Nanobody mutants against an AsnC/Lrp ligand-binding domain

The target is an AsnC/Lrp transcription regulator ligand-binding domain from Candidatus Woykebacteria: MVKAIVLIDCRVGKPTAVSSALRELMGHPKGNSSARVLAADSVTGPFDVIAAIESDTLDKIGQFVTDVIQNVDGVLRTETCLCLAA

The starting binder is a nanobody, numbered sequentially along its chain: QVQLAETGGGLVQPGGARTLSCAASESISSFVLMGWYRQAPGKPRELVAEIFRIGYINYGDSLKGRFTISRDNAANTVNLQMNNLAPEDTALYYCNAERRIDDISYDYWGQGTQVTVSS

The two are predicted to dock like this:
């Protein structure tokens, strides 16, 4: 499994709506062909929302960020940080 | 009580097309996820396609872009367009819906509709 942290900048007034939309994808273990959301939270600091995602391949992480996260209404830009093994 | 009703199954010739439809007893917007699964004799149930309420679509690995899932909010259905069908697509096709209530996920399943592709 590949895990990533996605740092998300949002339009003014949108962080709660963005984190709520991403949370709809949490807790969904039925398929193994796409990325899954482990957490999505509105935060303080230089970004507005932080999401944790996982998938079985790096390519699926990239596709999920591009096709899903970046298309959520209110998202301006994202930074994807791959988690390193312990 | 949530009820899911599949229609559109039946016999089809190789290379043919079919559209399956899943009608829900409640608004499809109340589910965070709806999808189609299939089970052929002697095989485990496998994901065919799923569509999330926010619009994300995920397809099963074995389907090679021949199937398309869509939502029809006016008809309150989730539809599966199947093209270029082959005998290996013969299976019982199930509609599935997921709802989240208080951080608990609830799954609902239809009874299934048989699709048979003649060999």
């Amino acid at each position: 499994m590949v895990k990533a942290i996605v740092l998300i900048d949002c339009r003014v007034g949108k962080p709660t709506a963005v984190s709520s939309a991403l949370r709809e994808l949490m807790g969904h273990p039925k398929g193994n062909s796409s990325a899954r959301v482990l957490a999505a939270d509105s935060v303080t600091g230089p970004f507005d929302v932080i999401a944790a995602i996982e998938s079985d391949t790096l390519d699926k992480i990239g596709q999920f960020v591009t096709d899903v996260i970046q298309n959520v209404d209110g998202v301006l830009r994202t930074e994807t940080c791959l988690c390193l093994a312990a | 009580q949530v009820q899911l009703a599949e229609t559109g199954g039946g016999l089809v010739q190789p290379g043919g097309a079919r559209t399956l439809s899943c009608a829900a007893s409640e608004s499809i917007s109340s589910f965070v996820l709806m999808g189609w699964y299939r089970q052929a004799p002697g095989k485990p149930r496998e994901l065919v396609a799923e569509i999330f309420r926010i619009g994300y679509i995920n397809y099963g690995d074995s389907l090679k872009g021949r199937f398309t899932i869509s939502r029809d909010n006016a008809a309150n259905t989730v539809n599966l367009q199947m093209n270029n069908l082959a005998p290996e697509d013969t299976a019982l096709y199930y509609c599935n819906a997921e709802r989240r209530i208080d951080d608990i996920s609830y799954d609902y399943w239809g009874q299934g509709t048989q699709v048979t592709v003649s060999s």

The site on the target comprises helical residues Ala21, Arg23, Glu24, Leu25 and Val68, a loop running from Met26 to Ser34, and Arg36 on a strand. All structures and binding effects are computational predictions, with no experimental measurement behind them. Each mutant is compared with the template, the best design up to that point. The starting template cannot be placed on the target with confidence.

In the model, glutamine in place of Glu98 renders the binder less sticky toward the target. The mutation removes a negative charge from CDR3, but neither design has a reliable pose, so contacts cannot explain the decline.

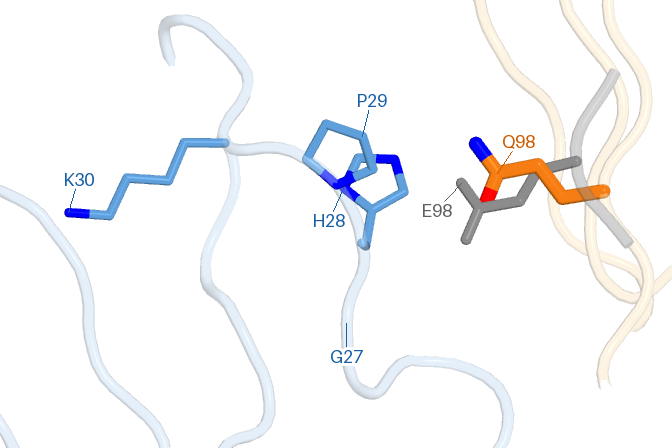
Glutamine in place of Glu98 near target His28 and Lys30, with the old side chain gray, the new one orange and the target's residues blue. Only one of the repeated predictions is pictured each time, with dashes for its possible hydrogen bonds; the text counts only contacts that most of the models share.

Checked in silico, isoleucine in place of Leu33 with lysine in place of Asn96 looks like a downgrade. The pair shifts a side-chain branch in CDR1 and adds positive charge to CDR3. The pose stays uncertain, and the two effects cannot be separated.

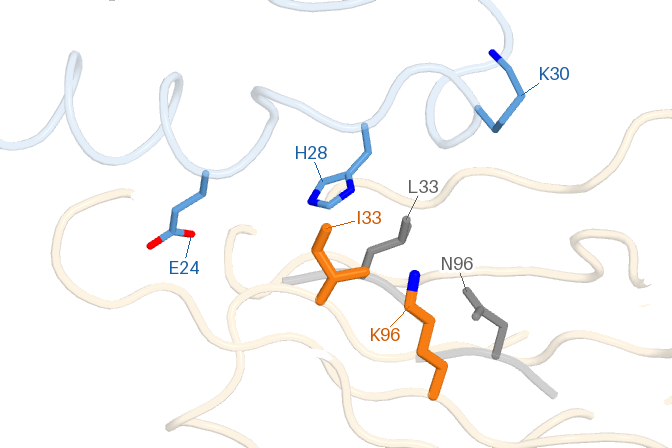
Isoleucine in place of Leu33 and lysine in place of Asn96, with target Glu24, His28 and Lys30.

What tyrosine in place of Phe52 and asparagine in place of Arg53 produce is weaker predicted binding. CDR2 gains a hydroxyl and loses a positive charge, with no dependable contacts to interpret.

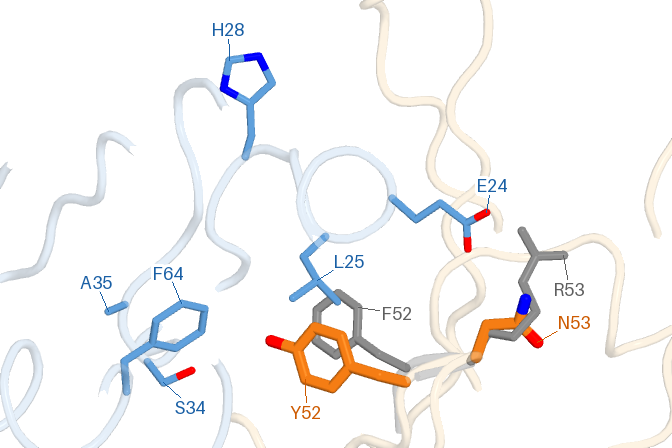
Tyrosine in place of Phe52 and asparagine in place of Arg53, with target Glu24, Leu25 and Phe64.

Phenylalanine in place of Tyr56 with tyrosine in place of Asn96 leaves the modelled binder about as sticky as before. Removing a hydroxyl from CDR2 and adding a ring to CDR3 does not settle the pose, and the template stands.

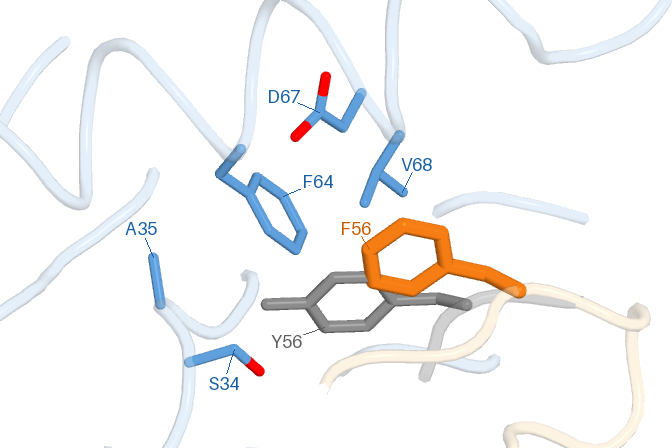
Phenylalanine in place of Tyr56, with target Phe64, Asp67 and Val68.

Tested computationally, leucine in place of Asp107 appears to be a step down. A CDR3 acid becomes hydrophobic, and the binding mode remains unresolved.

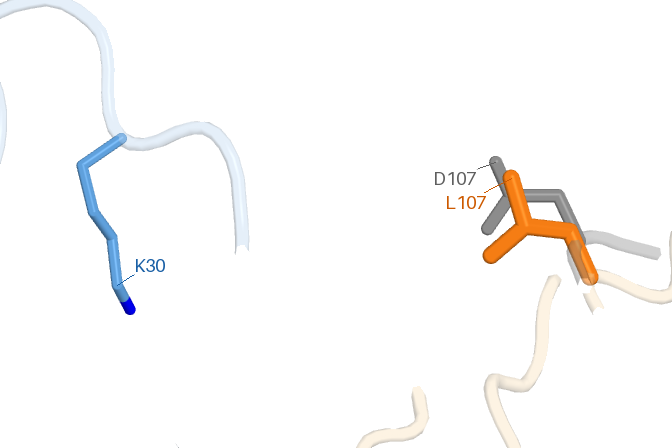
Leucine in place of Asp107, with target Lys30.

Lysine in place of Glu50 and methionine in place of Ile54 yield weaker computed binding. These CDR2 mutations reverse a charge and make a hydrophobic side chain more flexible, but no reliable structure shows which matters.

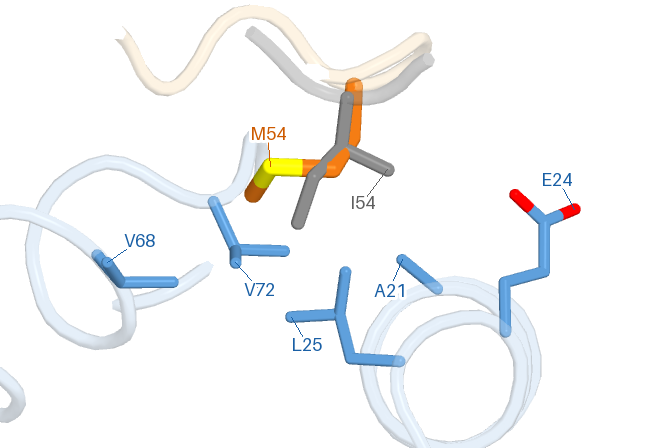
Methionine in place of Ile54, with target Ala21, Glu24 and Leu25.

Isoleucine in place of Phe52 with lysine in place of Arg100 makes the binder less sticky in the model. CDR2 loses an aromatic ring while CDR3 keeps its charge, and placement is again too doubtful to suggest a cause.

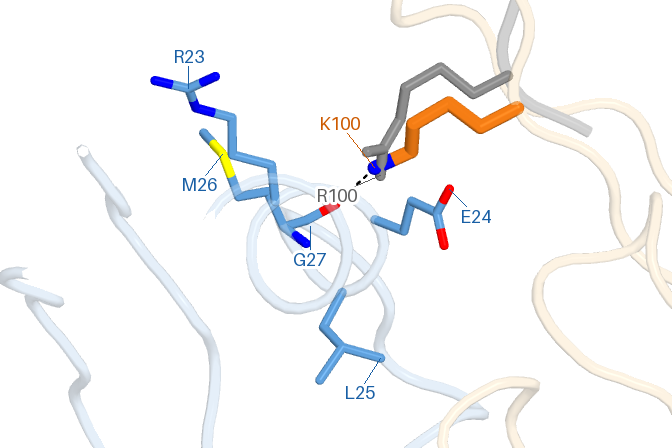
Lysine in place of Arg100, with target Arg23, Glu24 and Met26.

In silico, leucine in place of Arg100 with glycine in place of Asp107 looks like a downgrade. CDR3 loses charges of both signs and probably gains flexibility, without settling on the target. The original sequence remains the template.

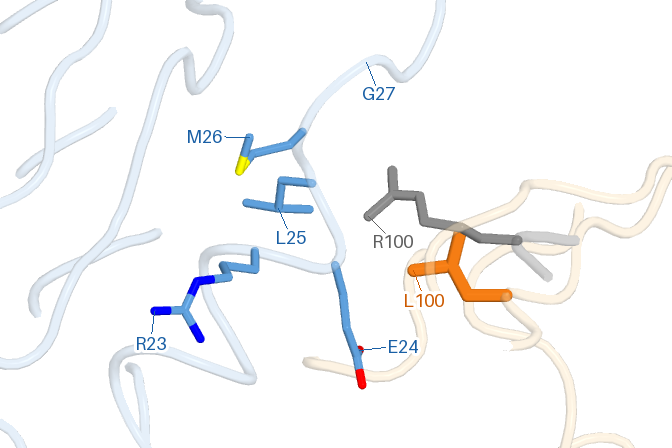
Leucine in place of Arg100, with target Arg23, Glu24 and Met26.

What asparagine in place of Val32 and phenylalanine in place of Tyr56 produce is tighter predicted binding. A credible pose now appears. In CDR1, the binder's Asn32 just grazes target Glu24, while Phe56 rests against target Val68, Asn71 and Val72, a largely nonpolar patch suited to a ring. Phe56 brought no gain with its earlier partner, which hints at a role for Asn32 without isolating it. Both mutations enter the template.

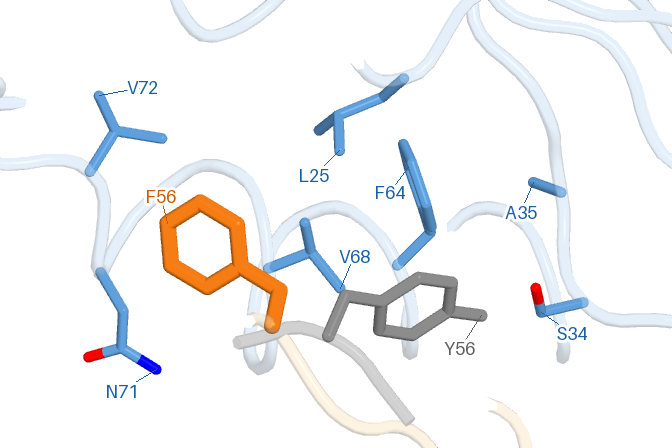
Phenylalanine in place of Tyr56, with target Val68, Asn71 and Val72.

Leucine in place of Glu50 with tryptophan in place of Phe56 renders the modelled binder far less sticky. The pose becomes unreliable. In the template, Glu50 hydrogen-bonds to target Ser34 and forms a salt bridge with target Arg36, and leucine can do neither. The larger ring may also fit poorly against target Val68.

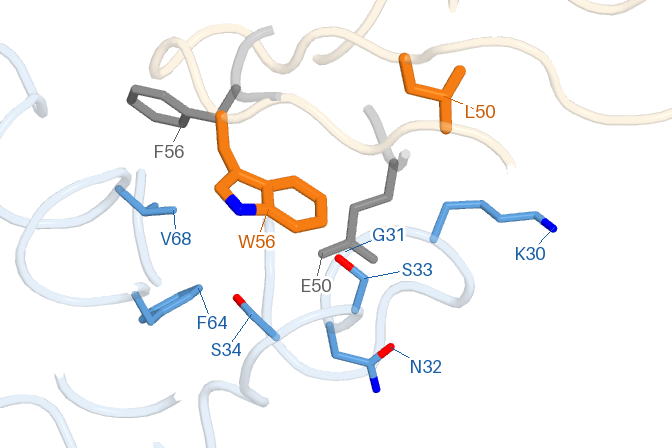
Tryptophan in place of Phe56 and leucine in place of Glu50, with target Ser33, Ser34 and Val68.

Checked by computation, tyrosine in place of Asn96 looks like a step down. The template's Asn96 hydrogen-bonds to target Lys30, whereas the mutant has no dependable pose. A bulky ring probably cannot reproduce that short polar contact, a cost that may have been hidden when the starting design had no defined pose to lose.

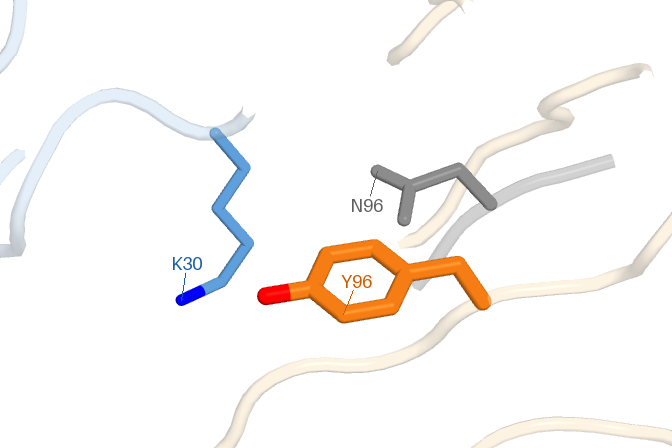
Tyrosine in place of Asn96, with target Lys30.

Glycine in place of Glu50 and tyrosine in place of Phe56 give much weaker predicted binding. The complex again loses definition. Glycine has no side chain to reach target Ser34 or Arg36, a plausible cause, although the hydroxyl restored near target Val68 is not tested separately.

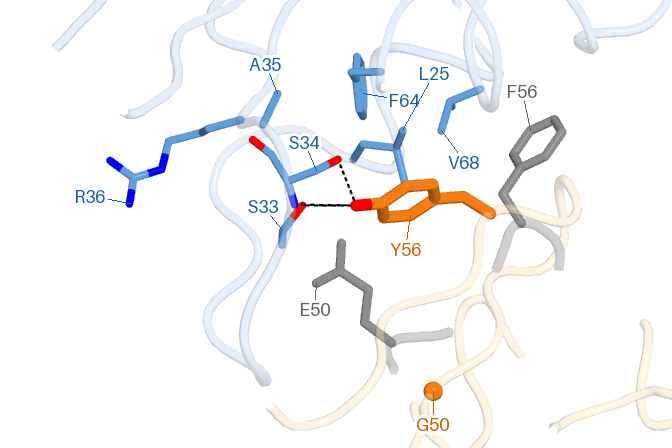
Tyrosine in place of Phe56 and glycine in place of Glu50, with target Ser34, Arg36 and Val68.

In the model, tyrosine in place of Phe56 with leucine in place of Arg100 makes the binder stickier. Tyr56 keeps the contact with target Val68 but not those with Asn71 and Val72. Leu100 lies against target Met26, as arginine did, and its nonpolar side chain probably suits methionine better. The binder's Asn32 now hydrogen-bonds to the backbone of target Glu24, and framework Leu47 makes a backbone hydrogen bond with target Gly31, while binder Tyr37 leaves target Ser33. Both mutations are carried forward, with the credit undivided. Leu100's earlier showing may reflect its Gly107 partner or the different template.

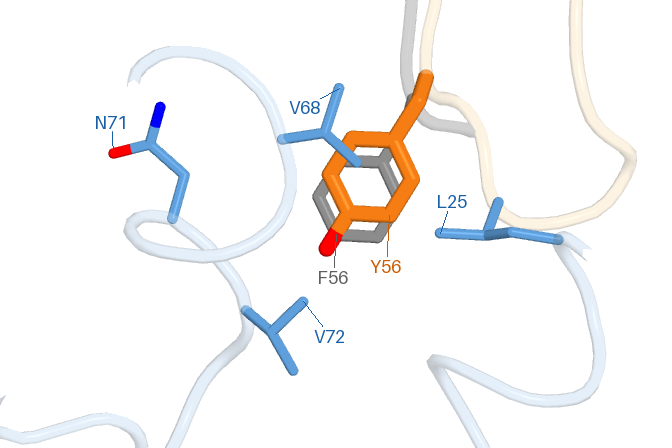
Tyrosine in place of Phe56, with target Leu25, Val68 and Asn71.

Evaluated in silico, lysine in place of Leu100 looks like a major downgrade. Both residues touch target Met26, so lost contact is not the explanation. Lysine more likely pays for bringing a positive charge to a nonpolar side chain, close to target Arg23.

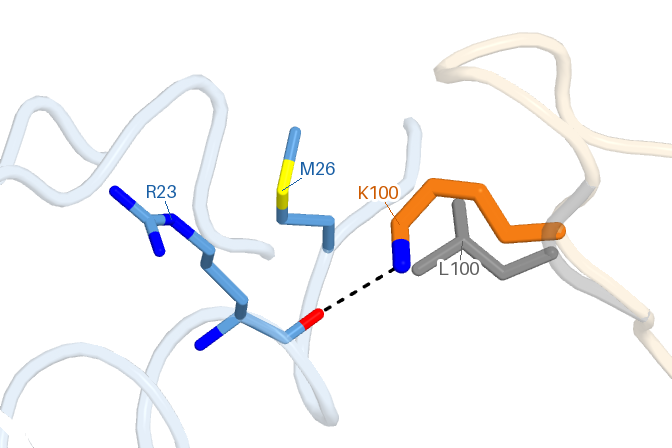
Lysine in place of Leu100, with target Arg23 and Met26.

What leucine in place of Ile54 and tryptophan in place of Asp103 produce is much weaker computed binding. Leu54 retains target Ala21 and Glu24 but loses Leu25. Trp103 still meets target Met26 but gives up the aspartate's salt bridge with Arg23. The binder also loses hydrogen bonds from Leu47 to target Gly31 and from Glu50 to the backbone of target Ser34. New contacts from binder Tyr37, Arg45 and Phe52 evidently do not compensate, and either mutation could be responsible.

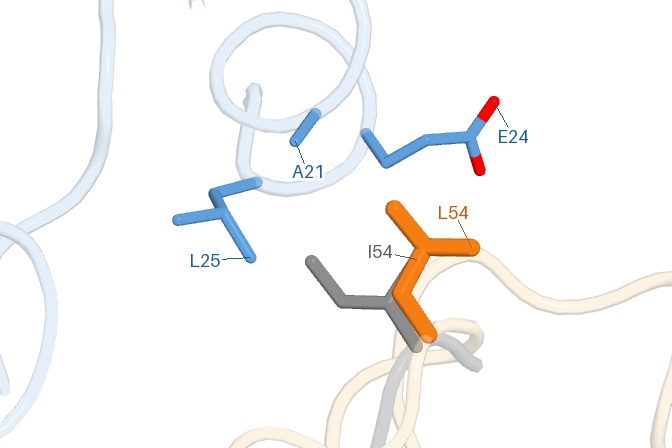
Leucine in place of Ile54, with target Ala21, Glu24 and Leu25.

Serine in place of Glu50 with phenylalanine in place of Tyr56 leaves the binder far less sticky by prediction. No trustworthy pose remains. Serine is uncharged and probably too short to replace Glu50's bonds to target Ser34 and Arg36. Since an earlier template accommodated Phe56 against target Val68, position 50 is the likelier cause.

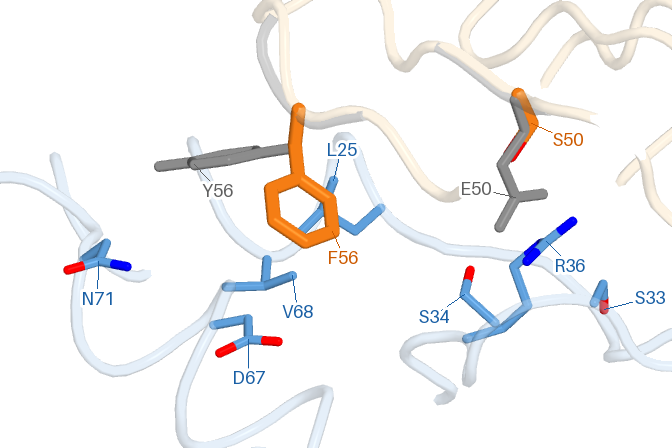
Phenylalanine in place of Tyr56 and serine in place of Glu50, with the mutant laid onto the template's pose beside target Ser34, Arg36 and Val68.

Checked in silico, valine in place of Asn32 with aspartate in place of Glu98 looks like a steep step down. Valine touches target Glu24, but its side chain cannot hydrogen-bond to that backbone. The shorter Asp98 keeps the salt bridge with target Lys30 and loses the one with Arg36. Binder Asp107 also loses its bridge to Lys30, so the decline may have several sources.

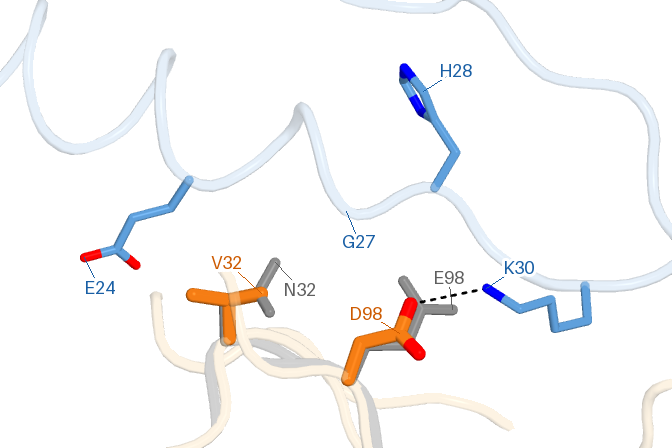
Aspartate in place of Glu98 and valine in place of Asn32, with the template laid onto the mutant's pose beside target Glu24 and Lys30.

Tyrosine in place of Leu33 produces much tighter predicted binding. Leucine only skims target Arg36, whereas tyrosine lies against it, plausibly because an aromatic face pairs well with arginine's flat, charged group. The backbone hydrogen bond of binder Leu47 moves from target Gly31 to target Asn32. Binder Glu50 loses its salt bridge with Arg36, and binder Asp107 stops packing against target Lys30 while remaining paired with its charge. The gain comes despite these losses, and Tyr33 joins the template.

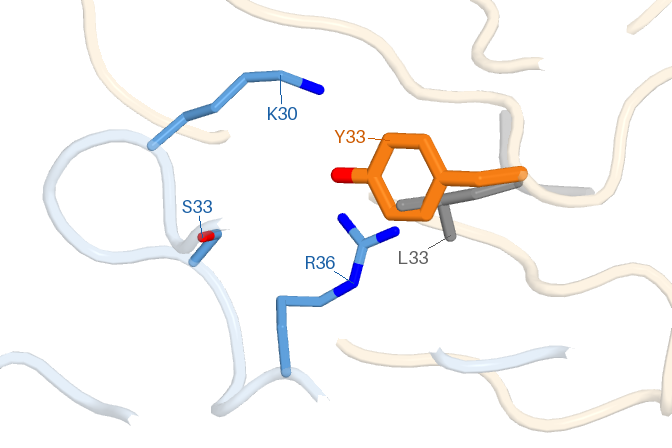
Tyrosine in place of Leu33, with target Lys30, Ser33 and Arg36.

Lysine in place of Asn32 renders the modelled binder far less sticky. The template's hydrogen bond to the backbone of target Glu24 gives way to an uncertain pose. Although lysine could in principle pair with that glutamate, the position seems to need a short polar side chain matched to the backbone.

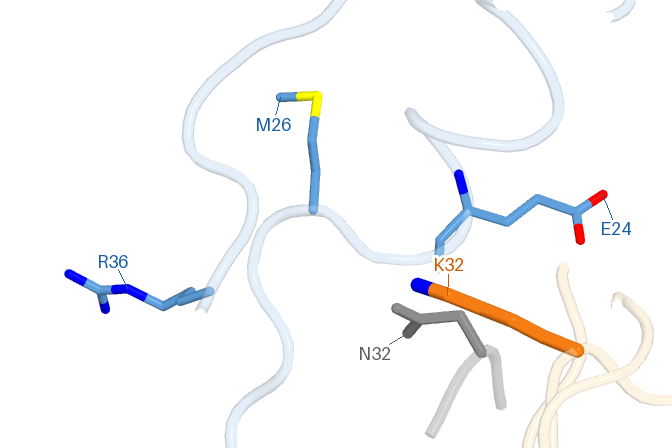
Lysine in place of Asn32, with target Glu24, Met26 and Arg36.

The best design carries asparagine in place of Val32, tyrosine in place of Leu33 and leucine in place of Arg100, with Tyr56 restored. It is predicted to bind far better than the start, through a confidently modelled interface.

Its sequence is: QVQLAETGGGLVQPGGARTLSCAASESISSFNYMGWYRQAPGKPRELVAEIFRIGYINYGDSLKGRFTISRDNAANTVNLQMNNLAPEDTALYYCNAERLIDDISYDYWGQGTQVTVSS

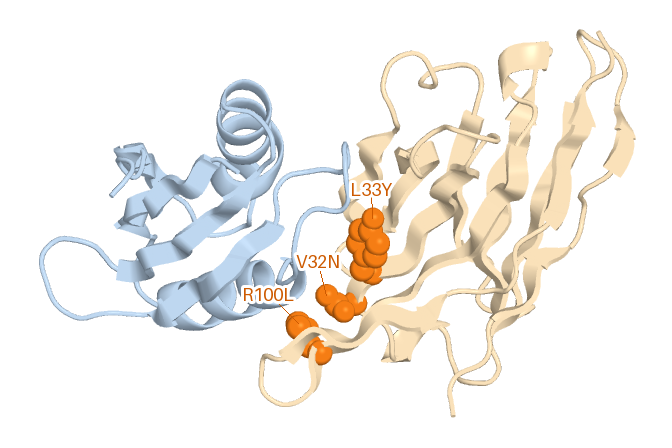
The whole final complex, with the target pale blue, the binder pale orange and the side chains that differ from the start as orange spheres.

Against this target, the predictions favor an aromatic ring at binder position 33 for target Arg36, and a nonpolar leucine at 100 for target Met26. They favor a short hydrogen-bonding residue, asparagine, at 32 for the backbone of target Glu24. Target Lys30 calls for polar and acidic partners, supplied by binder Asn96, Glu98 and Asp107, with Glu98 also reaching Arg36 and framework Tyr37 and Trp109 packing against the lysine. Binder Glu50, which hydrogen-bonds to target Ser34, is best kept, as every mutant lacking it fares worse, though always with a second mutation.

The modelled interface also uses hydrophobic binder residues Phe52 and Ile54 against target Leu25, and Tyr56 against target Val68, where phenylalanine can also fit. Binder Arg53 pairs with target Glu24, and framework Leu47 meets the target's loop. The predictions most clearly disfavor lysine at binder positions 32 or 100 and tyrosine at 96, and they argue against neutralizing the acids that face target Lys30.